# Fitting a nanobody to the helices of Ureaplasma UU142

The nanobody covers a mostly helical surface of UU142, a UPF0122 protein from Ureaplasma. The site joins the target's N-terminal stretch to helical segments later in the chain, mixing leucines and tyrosines with polar and charged side chains. All structures and binding effects here are computed, not measured.

Target sequence: MLNKNKRWYLIALYDIYQGLLTTKQCEYFNLHYFKDLSFSEIAELKEISKSAISDCLNKVCDQLLKYEQALLIYEKNKKRNDLYTLINDSELVKKLKDI

Starting nanobody: QVQLVESGGGLVQPGGSLRLSCAASGFGNKSFISYVMGWFRQAPGQGLEAVAAILPLGTFTYYADSVKGRFTISRDNSKNTLYLQMNSLRAEDTAVYYCAADNLVNYSPDDNFQYWGQGTLVTVSS

Modelled complex:
């Protein structure tokens, strides 16, 4: 359960901030988190060391956390979505999600 | 090396409260916010049980079913400190409590937390 939520959170930040990452960083993230390749499988595929993959993904993680610490987009979206459950007007909620 | 030092354990009566603290240091080039933090416990003659966990920025927390509603995990990233507020304590909460830290980027679901404290004893007895 804890490992599932670690992946969920990291993927959620990636969905928000991936435009601020390099193409290579996104490629390695996608291979691991969406294609389910292990570090060993990616290392073999890309002909690099496992430590290079680990270093890259740890750097991506640190960058995503730094962006969220500064910008709070995930945190604020979560708070807004919680409040939307209290609104009994589906058209108003739809408009609020668009801004 | 990462060092985790727990404090705040002791003897308390059922229904009482304790607050555990974990001071974290030694991260080198990384910072405290790079780590998922957790509390684990081990009762006499029992295996290790995950009690609670908190993600780097505190947005998401986890609790074992046995402690939900009674325990609150929190972190102060400015002080490199993890907390566990334990309320409505019961005899079955008696255990050694361990602070633990791990990277957010772990592949294996079976990976244990990477860094561990030495533990602090909590005894709940009438």

Numbering is sequential along each chain and follows no antibody scheme. Each design makes replacements in the parent sequence, the best nanobody so far, and is compared with it. Only improvements carry forward.

## 1. K30R

Does K30R raise binding?

Prediction: It does, by a wide margin. In CDR1, Lys30 only grazes target Asn58 and Asp62, whereas arginine rests against Asn58 and forms a salt bridge with Asp62. Both side chains are positive, so arginine's reach and broad guanidinium group probably make the difference. Arg30 is kept.

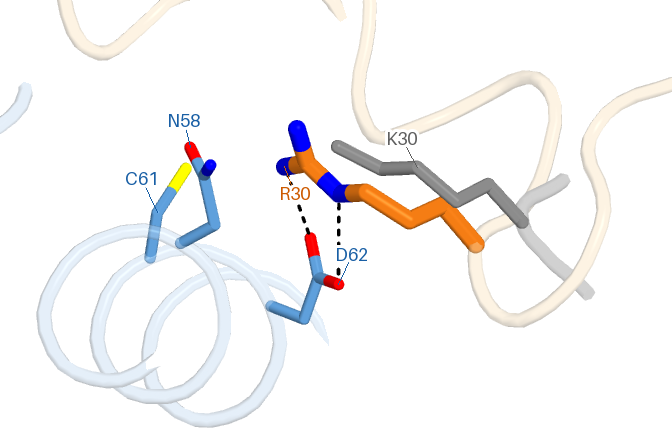
K30R, with the old side chain gray, the new one orange, and target Asn58, Cys61 and Asp62 blue. These views use one predicted model apiece and draw its polar contacts as dashes; a bond that most other predictions lack is treated as absent in the text.

## 2. L57I+F60E

True or false: L57I+F60E strengthens binding?

Prediction: True, binding improves. In CDR2, Glu60 keeps phenylalanine's packing against target Tyr9 and Tyr74, adding a hydrogen bond to Tyr74 and a salt bridge to Lys78. Binder Ile57 retains target Leu65 and Glu68 but loses Gln69. The charge pair is a plausible cause, though neither replacement is tested alone. Both carry forward.

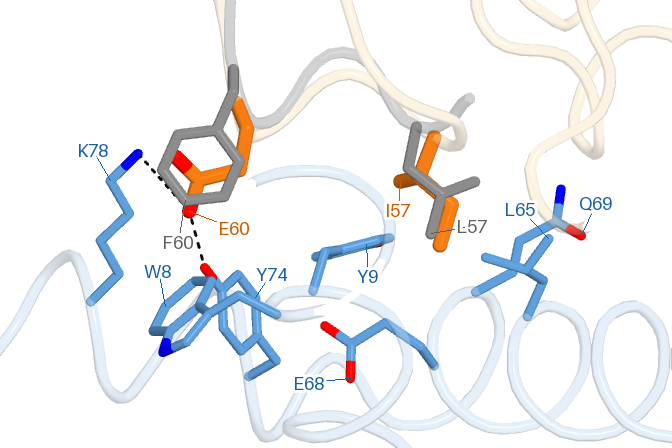
L57I+F60E with target Tyr9, Leu65, Glu68, Tyr74 and Lys78.

## 3. P56I+S108H

Does P56I+S108H hurt binding?

Prediction: Yes, badly. In CDR2, Ile56 touches target Tyr9 and Leu65 but lacks proline's backbone hydrogen bond to Tyr9. In CDR3, His108 gains a backbone hydrogen bond to target Asn3. Several contacts elsewhere disappear, suggesting that the loops shift.

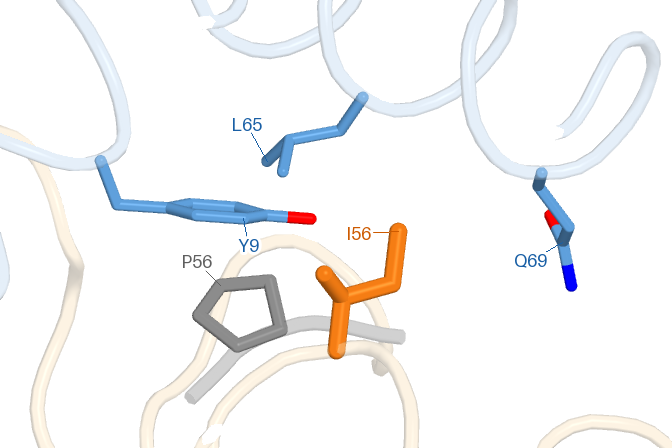
P56I with target Tyr9, Leu65 and Gln69.

## 4. R30S+P109L

Would R30S+P109L make a stronger or weaker binder?

Prediction: Much weaker. Short Ser30 loses arginine's hydrogen bond to target Asn58 and salt bridge to Asp62. CDR3 position 109 only brushes target Asn3 either way, so serine is the likelier cause, although removing a proline could also matter.

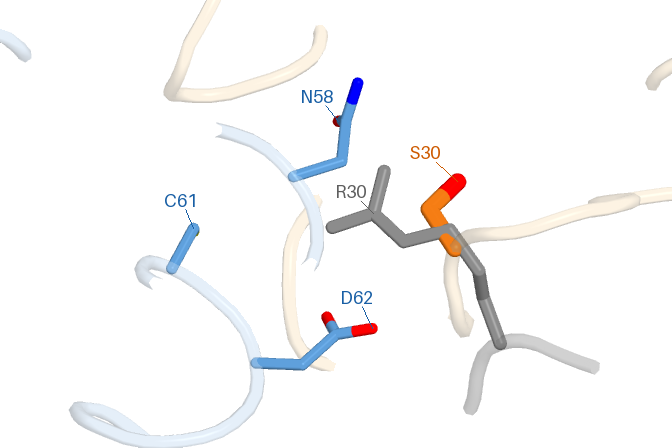
R30S with target Asn58 and Asp62.

## 5. R30H

Does binding rise after R30H?

Prediction: No, it falls. Histidine hydrogen-bonds to target Asp62 but gives up the salt bridge and the Asn58 contacts. A shorter, mostly neutral side chain seems only a partial substitute for arginine.

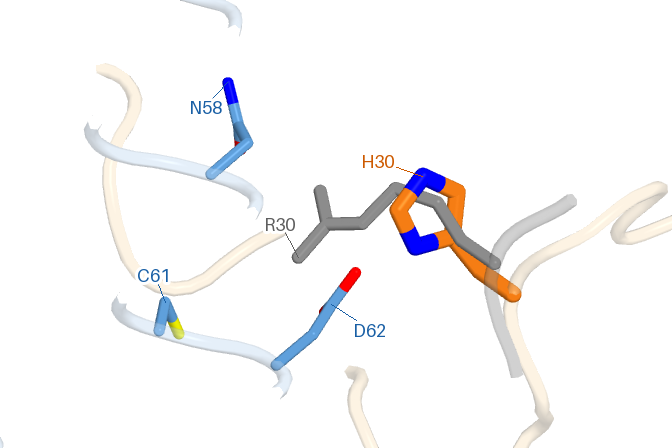
R30H with target Asn58 and Asp62.

## 6. E60S+D111N

Does E60S+D111N raise binding?

Prediction: It doesn't; it lowers it. Binder Ser60 hydrogen-bonds to target Lys78 but loses the salt bridge and the contacts with Tyr9 and Tyr74. In CDR3, Asn111 drops aspartate's hydrogen bonds to target Met1 and Asn3. Either loss could be responsible.

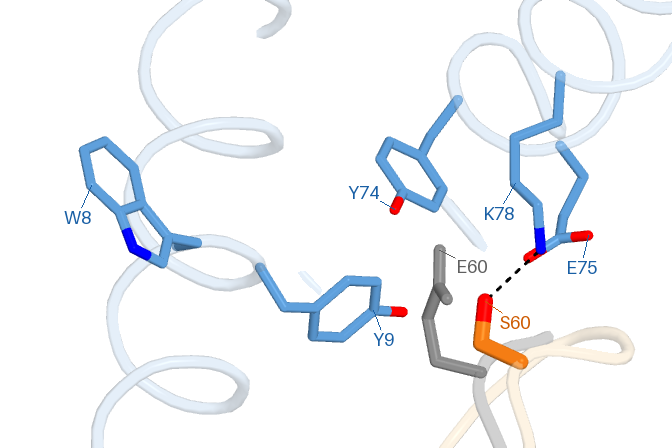
E60S with target Tyr9, Tyr74 and Lys78.

## 7. L55F

True or false: L55F strengthens binding?

Prediction: True, binding improves. In CDR2, Leu55 meets only target Tyr9, while phenylalanine also reaches Leu2, Asn5 and Lys6. The larger ring apparently covers more of the target's first helix. Phe55 joins the parent sequence.

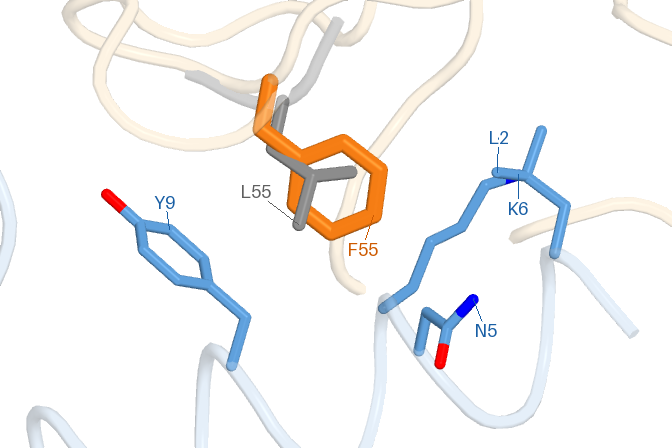
L55F with target Leu2, Asn5, Lys6 and Tyr9.

## 8. E60R

Does E60R hurt binding?

Prediction: Yes, binding suffers greatly. Arginine still touches target Tyr9 and hydrogen-bonds to Tyr74, but it puts a positive charge beside Lys78, where glutamate forms a salt bridge. Trading attraction for repulsion probably explains the drop.

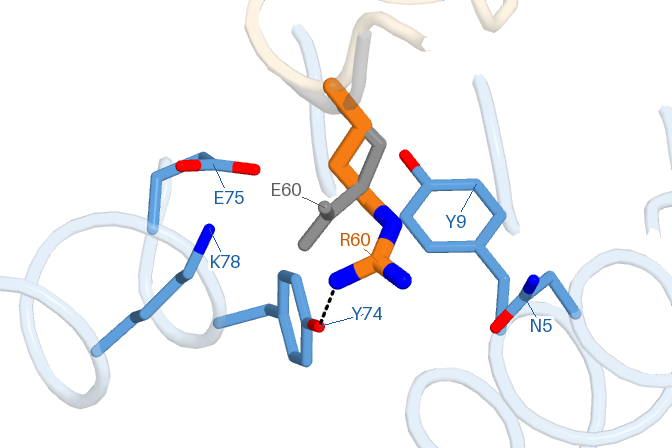
E60R with target Tyr9, Tyr74 and Lys78.

## 9. L104Y+D111N

Would you expect a stronger or weaker binder from L104Y+D111N?

Prediction: Far weaker. In CDR3, Tyr104 keeps leucine's contacts with target Lys6, Tyr9 and Cys61 and adds hydrogen bonds to the target backbone. Binder Asn111 again loses the bonds to target Met1 and Asn3. That loss, a poor fit for the bulkier tyrosine, or both may outweigh the additions.

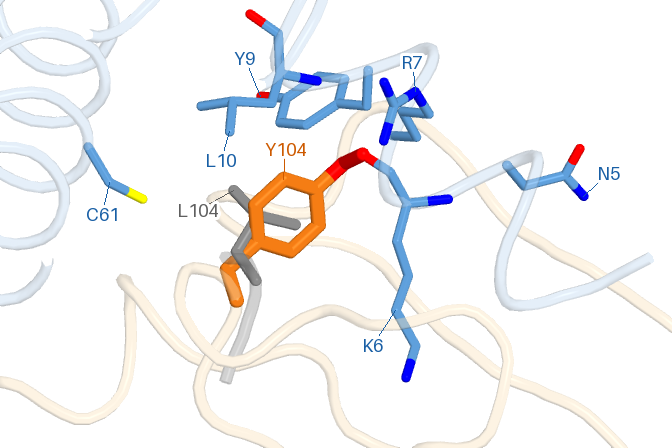
L104Y with target Lys6, Tyr9, Leu10 and Cys61.

## 10. P56Y

Does binding rise after P56Y?

Prediction: No, it falls steeply. Tyrosine lies against target Tyr9 and Leu65 as proline does, but the backbone hydrogen bond to Tyr9 disappears, just as with isoleucine. Proline's rigid ring may hold CDR2 in the shape that bond requires.

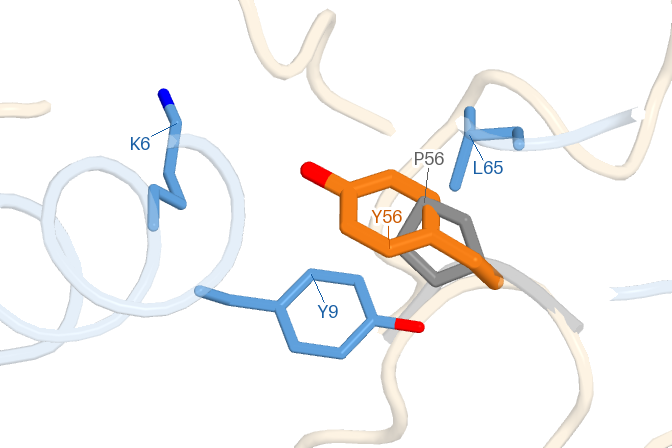
P56Y with target Lys6, Tyr9 and Leu65.

## 11. N106Y+D111Y

Does N106Y+D111Y raise binding?

Prediction: It doesn't; binding is about level. In CDR3, Tyr106 stays against target Phe39 and adds hydrogen bonds to Lys6, Ser54 and Asn58. Binder Tyr111 exchanges the bonds to target Met1 and Asn3 for contact with Leu2. Gains and losses may cancel, and the parent sequence stays.

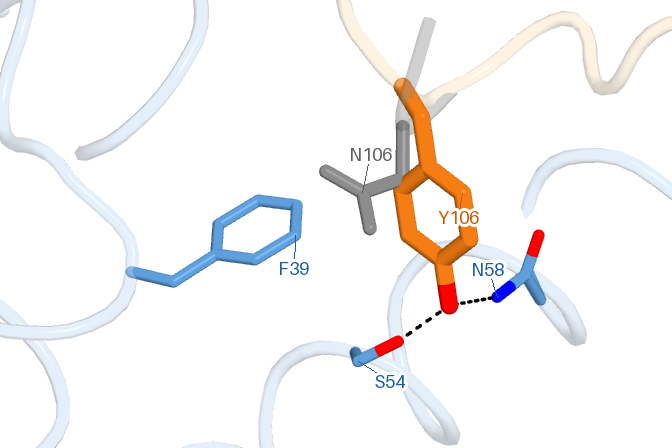
N106Y with target Phe39, Ser54 and Asn58.

## 12. V36W+P56M

True or false: V36W+P56M strengthens binding?

Prediction: False; binding gets much weaker. In the parent sequence, Val36 of CDR1 touches target Lys6, and binder Pro56 meets target Tyr9 and Leu65. The new design cannot be placed reliably on the target, so crowding by tryptophan and loss of proline's rigidity remain guesses.

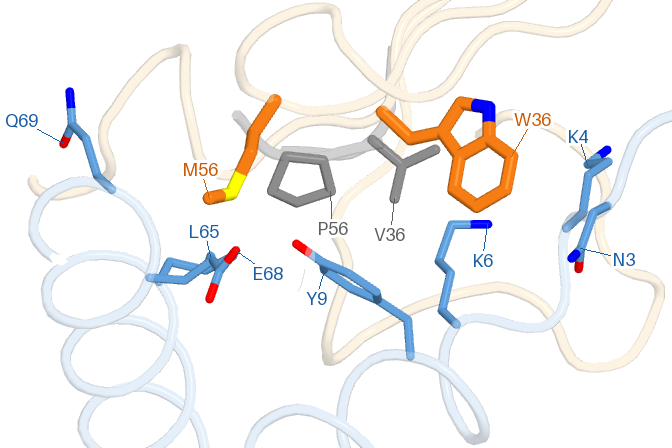
V36W+P56M with target Lys6, Tyr9 and Leu65.

## 13. V105L+Y107E

Does V105L+Y107E hurt binding?

Prediction: No, it helps. In CDR3, Leu105 meets the same target residues as valine: Leu57, Asn58 and Cys61. Binder Glu107 trades tyrosine's packing against target Asn3 and Lys6 for a salt bridge with Arg7. A snugger fit, the new charge pair or both may outweigh the loss of binder Arg30's salt bridge. Both replacements carry forward.

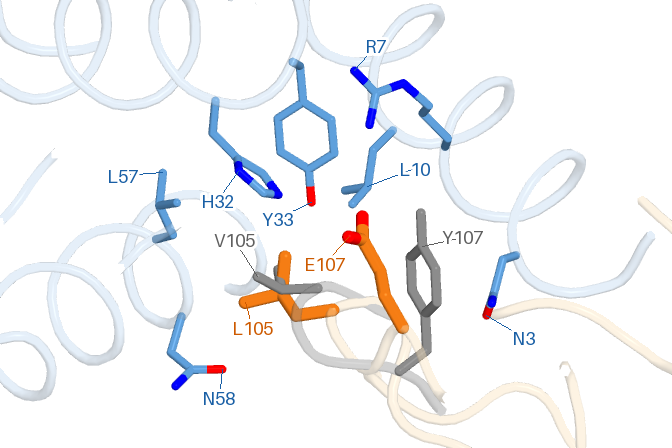
V105L+Y107E with target Asn3, Arg7, Leu57 and Asn58.

## 14. L105Y

Would L105Y make a stronger or weaker binder?

Prediction: Neither; it is comparable. Tyrosine leaves target Leu57, reaches Leu65 and hydrogen-bonds to Asp62, while binder Glu107 loses its salt bridge to target Arg7. The exchange appears even, and the binder keeps Leu105.

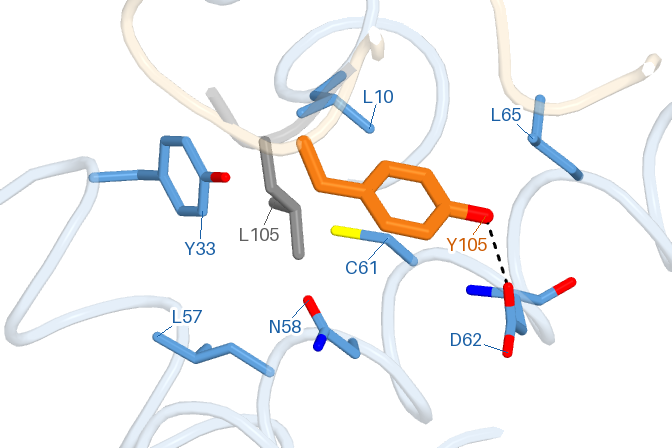
L105Y with target Leu57, Cys61, Asp62 and Leu65.

## 15. Y62V

Does binding rise after Y62V?

Prediction: No, it falls. In CDR2, Tyr62 only skims target Asn5, while valine sits against both Leu2 and Asn5. With mixed gains and losses elsewhere, the contacts do not explain the decline.

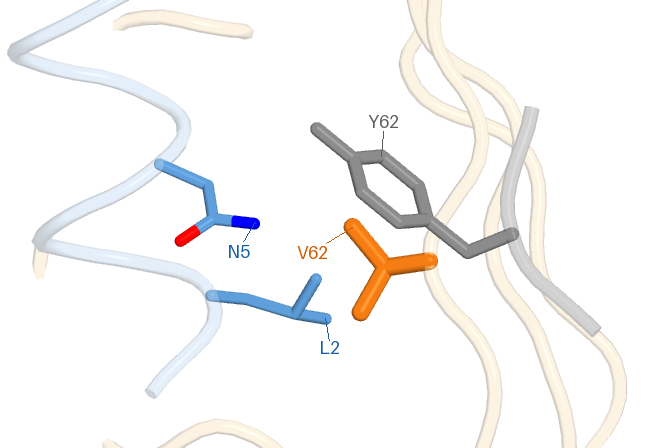
Y62V with target Leu2 and Asn5.

## 16. V36T+E60L

Does V36T+E60L raise binding?

Prediction: It doesn't; it lowers it sharply. Binder Leu60 touches target Tyr9 and Lys78 but can form neither the salt bridge nor the hydrogen bond to Tyr74. Binder Thr36 nearly loses valine's contact with target Lys6. The result fits a preference for glutamate at position 60, though both replacements may contribute.

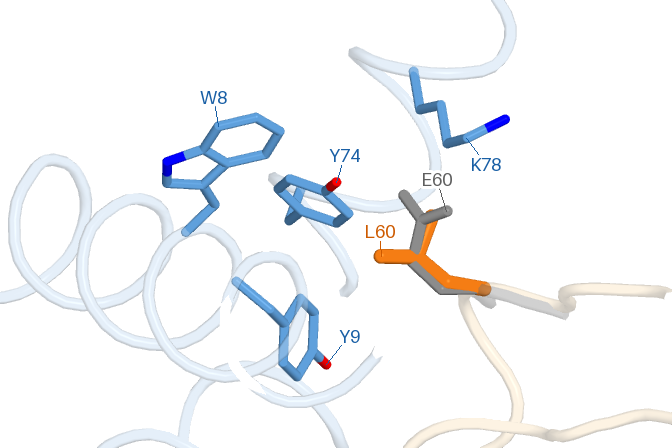
E60L with target Tyr9, Tyr74 and Lys78.

## 17. F55L+E107D

True or false: F55L+E107D strengthens binding?

Prediction: False; binding gets far weaker. Binder Leu55 keeps target Tyr9 but loses Asn5 and Lys6. Binder Asp107 makes a backbone hydrogen bond to target Asn3 in place of the Arg7 salt bridge, perhaps because it is shorter than glutamate. Design 7 suggests that losing the ring accounts for at least part of the drop.

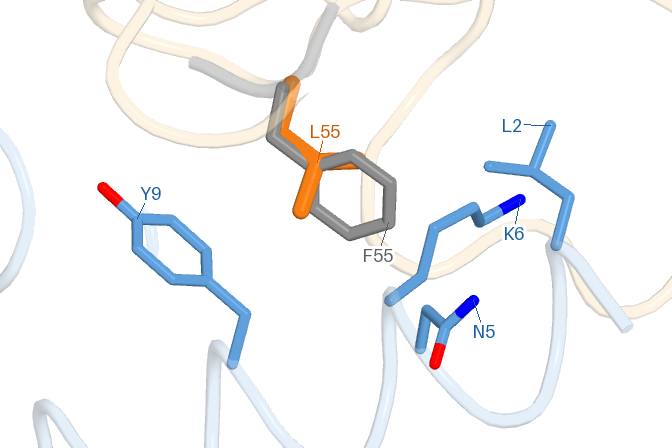
F55L with target Asn5, Lys6 and Tyr9.

## 18. F55Y

Does F55Y hurt binding?

Prediction: Yes, binding suffers. Tyrosine keeps target Lys6 and Tyr9 and gains a hydrogen bond to Trp8, but loses Asn5. Some CDR3 contacts also go. Accommodating the hydroxyl may cost more than its bond returns.

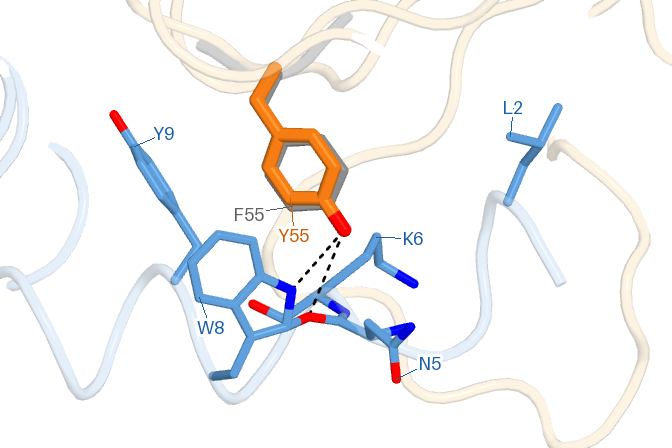
F55Y with target Asn5, Lys6, Trp8 and Tyr9.

## What this target wants from a binder

Design 13 is the best overall. It carries K30R+L55F+L57I+F60E+V105L+Y107E and is predicted to bind far better than the start, with a confidently modelled interface.

Final sequence: QVQLVESGGGLVQPGGSLRLSCAASGFGNRSFISYVMGWFRQAPGQGLEAVAAIFPIGTETYYADSVKGRFTISRDNSKNTLYLQMNSLRAEDTAVYYCAADNLLNESPDDNFQYWGQGTLVTVSS

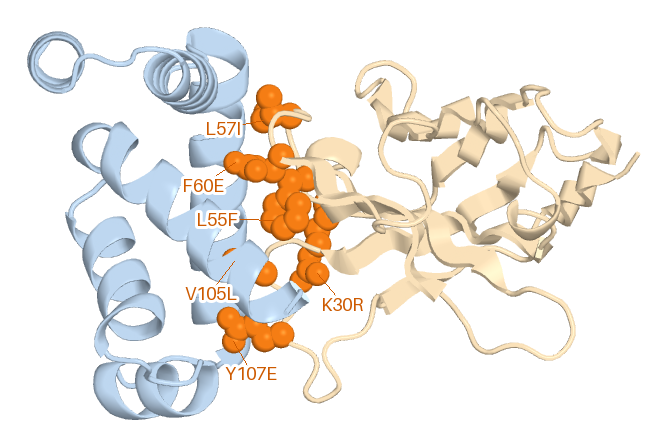
The final complex, with the target pale blue, the binder pale orange and side chains that differ from the start as orange spheres.

The predictions favor a nonpolar core. Binder Phe55 covers target Asn5, Lys6 and Tyr9, and binder Pro56 supplies packing and a backbone hydrogen bond to that tyrosine. Binder Leu104 and Leu105 cover the patch around target Cys61, with tyrosine also tolerated at 105.

Around this core, they favor complementary charges: binder Glu60 facing target Lys78 and, less certainly, binder Glu107 facing target Arg7. Arginine is the preferred residue tried at binder position 30, although its salt bridge is absent from the final model. Binder Asp102 pairs with target Lys6, and binder Asp111 hydrogen-bonds to the target's N-terminal residues.

In the binder, the predictions argue against replacing Pro56, making position 60 neutral or positive, shortening Arg30, putting valine at 62, or using leucine or tyrosine at 55. Extra hydrogen bonds alone are a poor guide: new tyrosines at 55, 104, 105 and 106 all add them, yet none of those designs is predicted to bind better.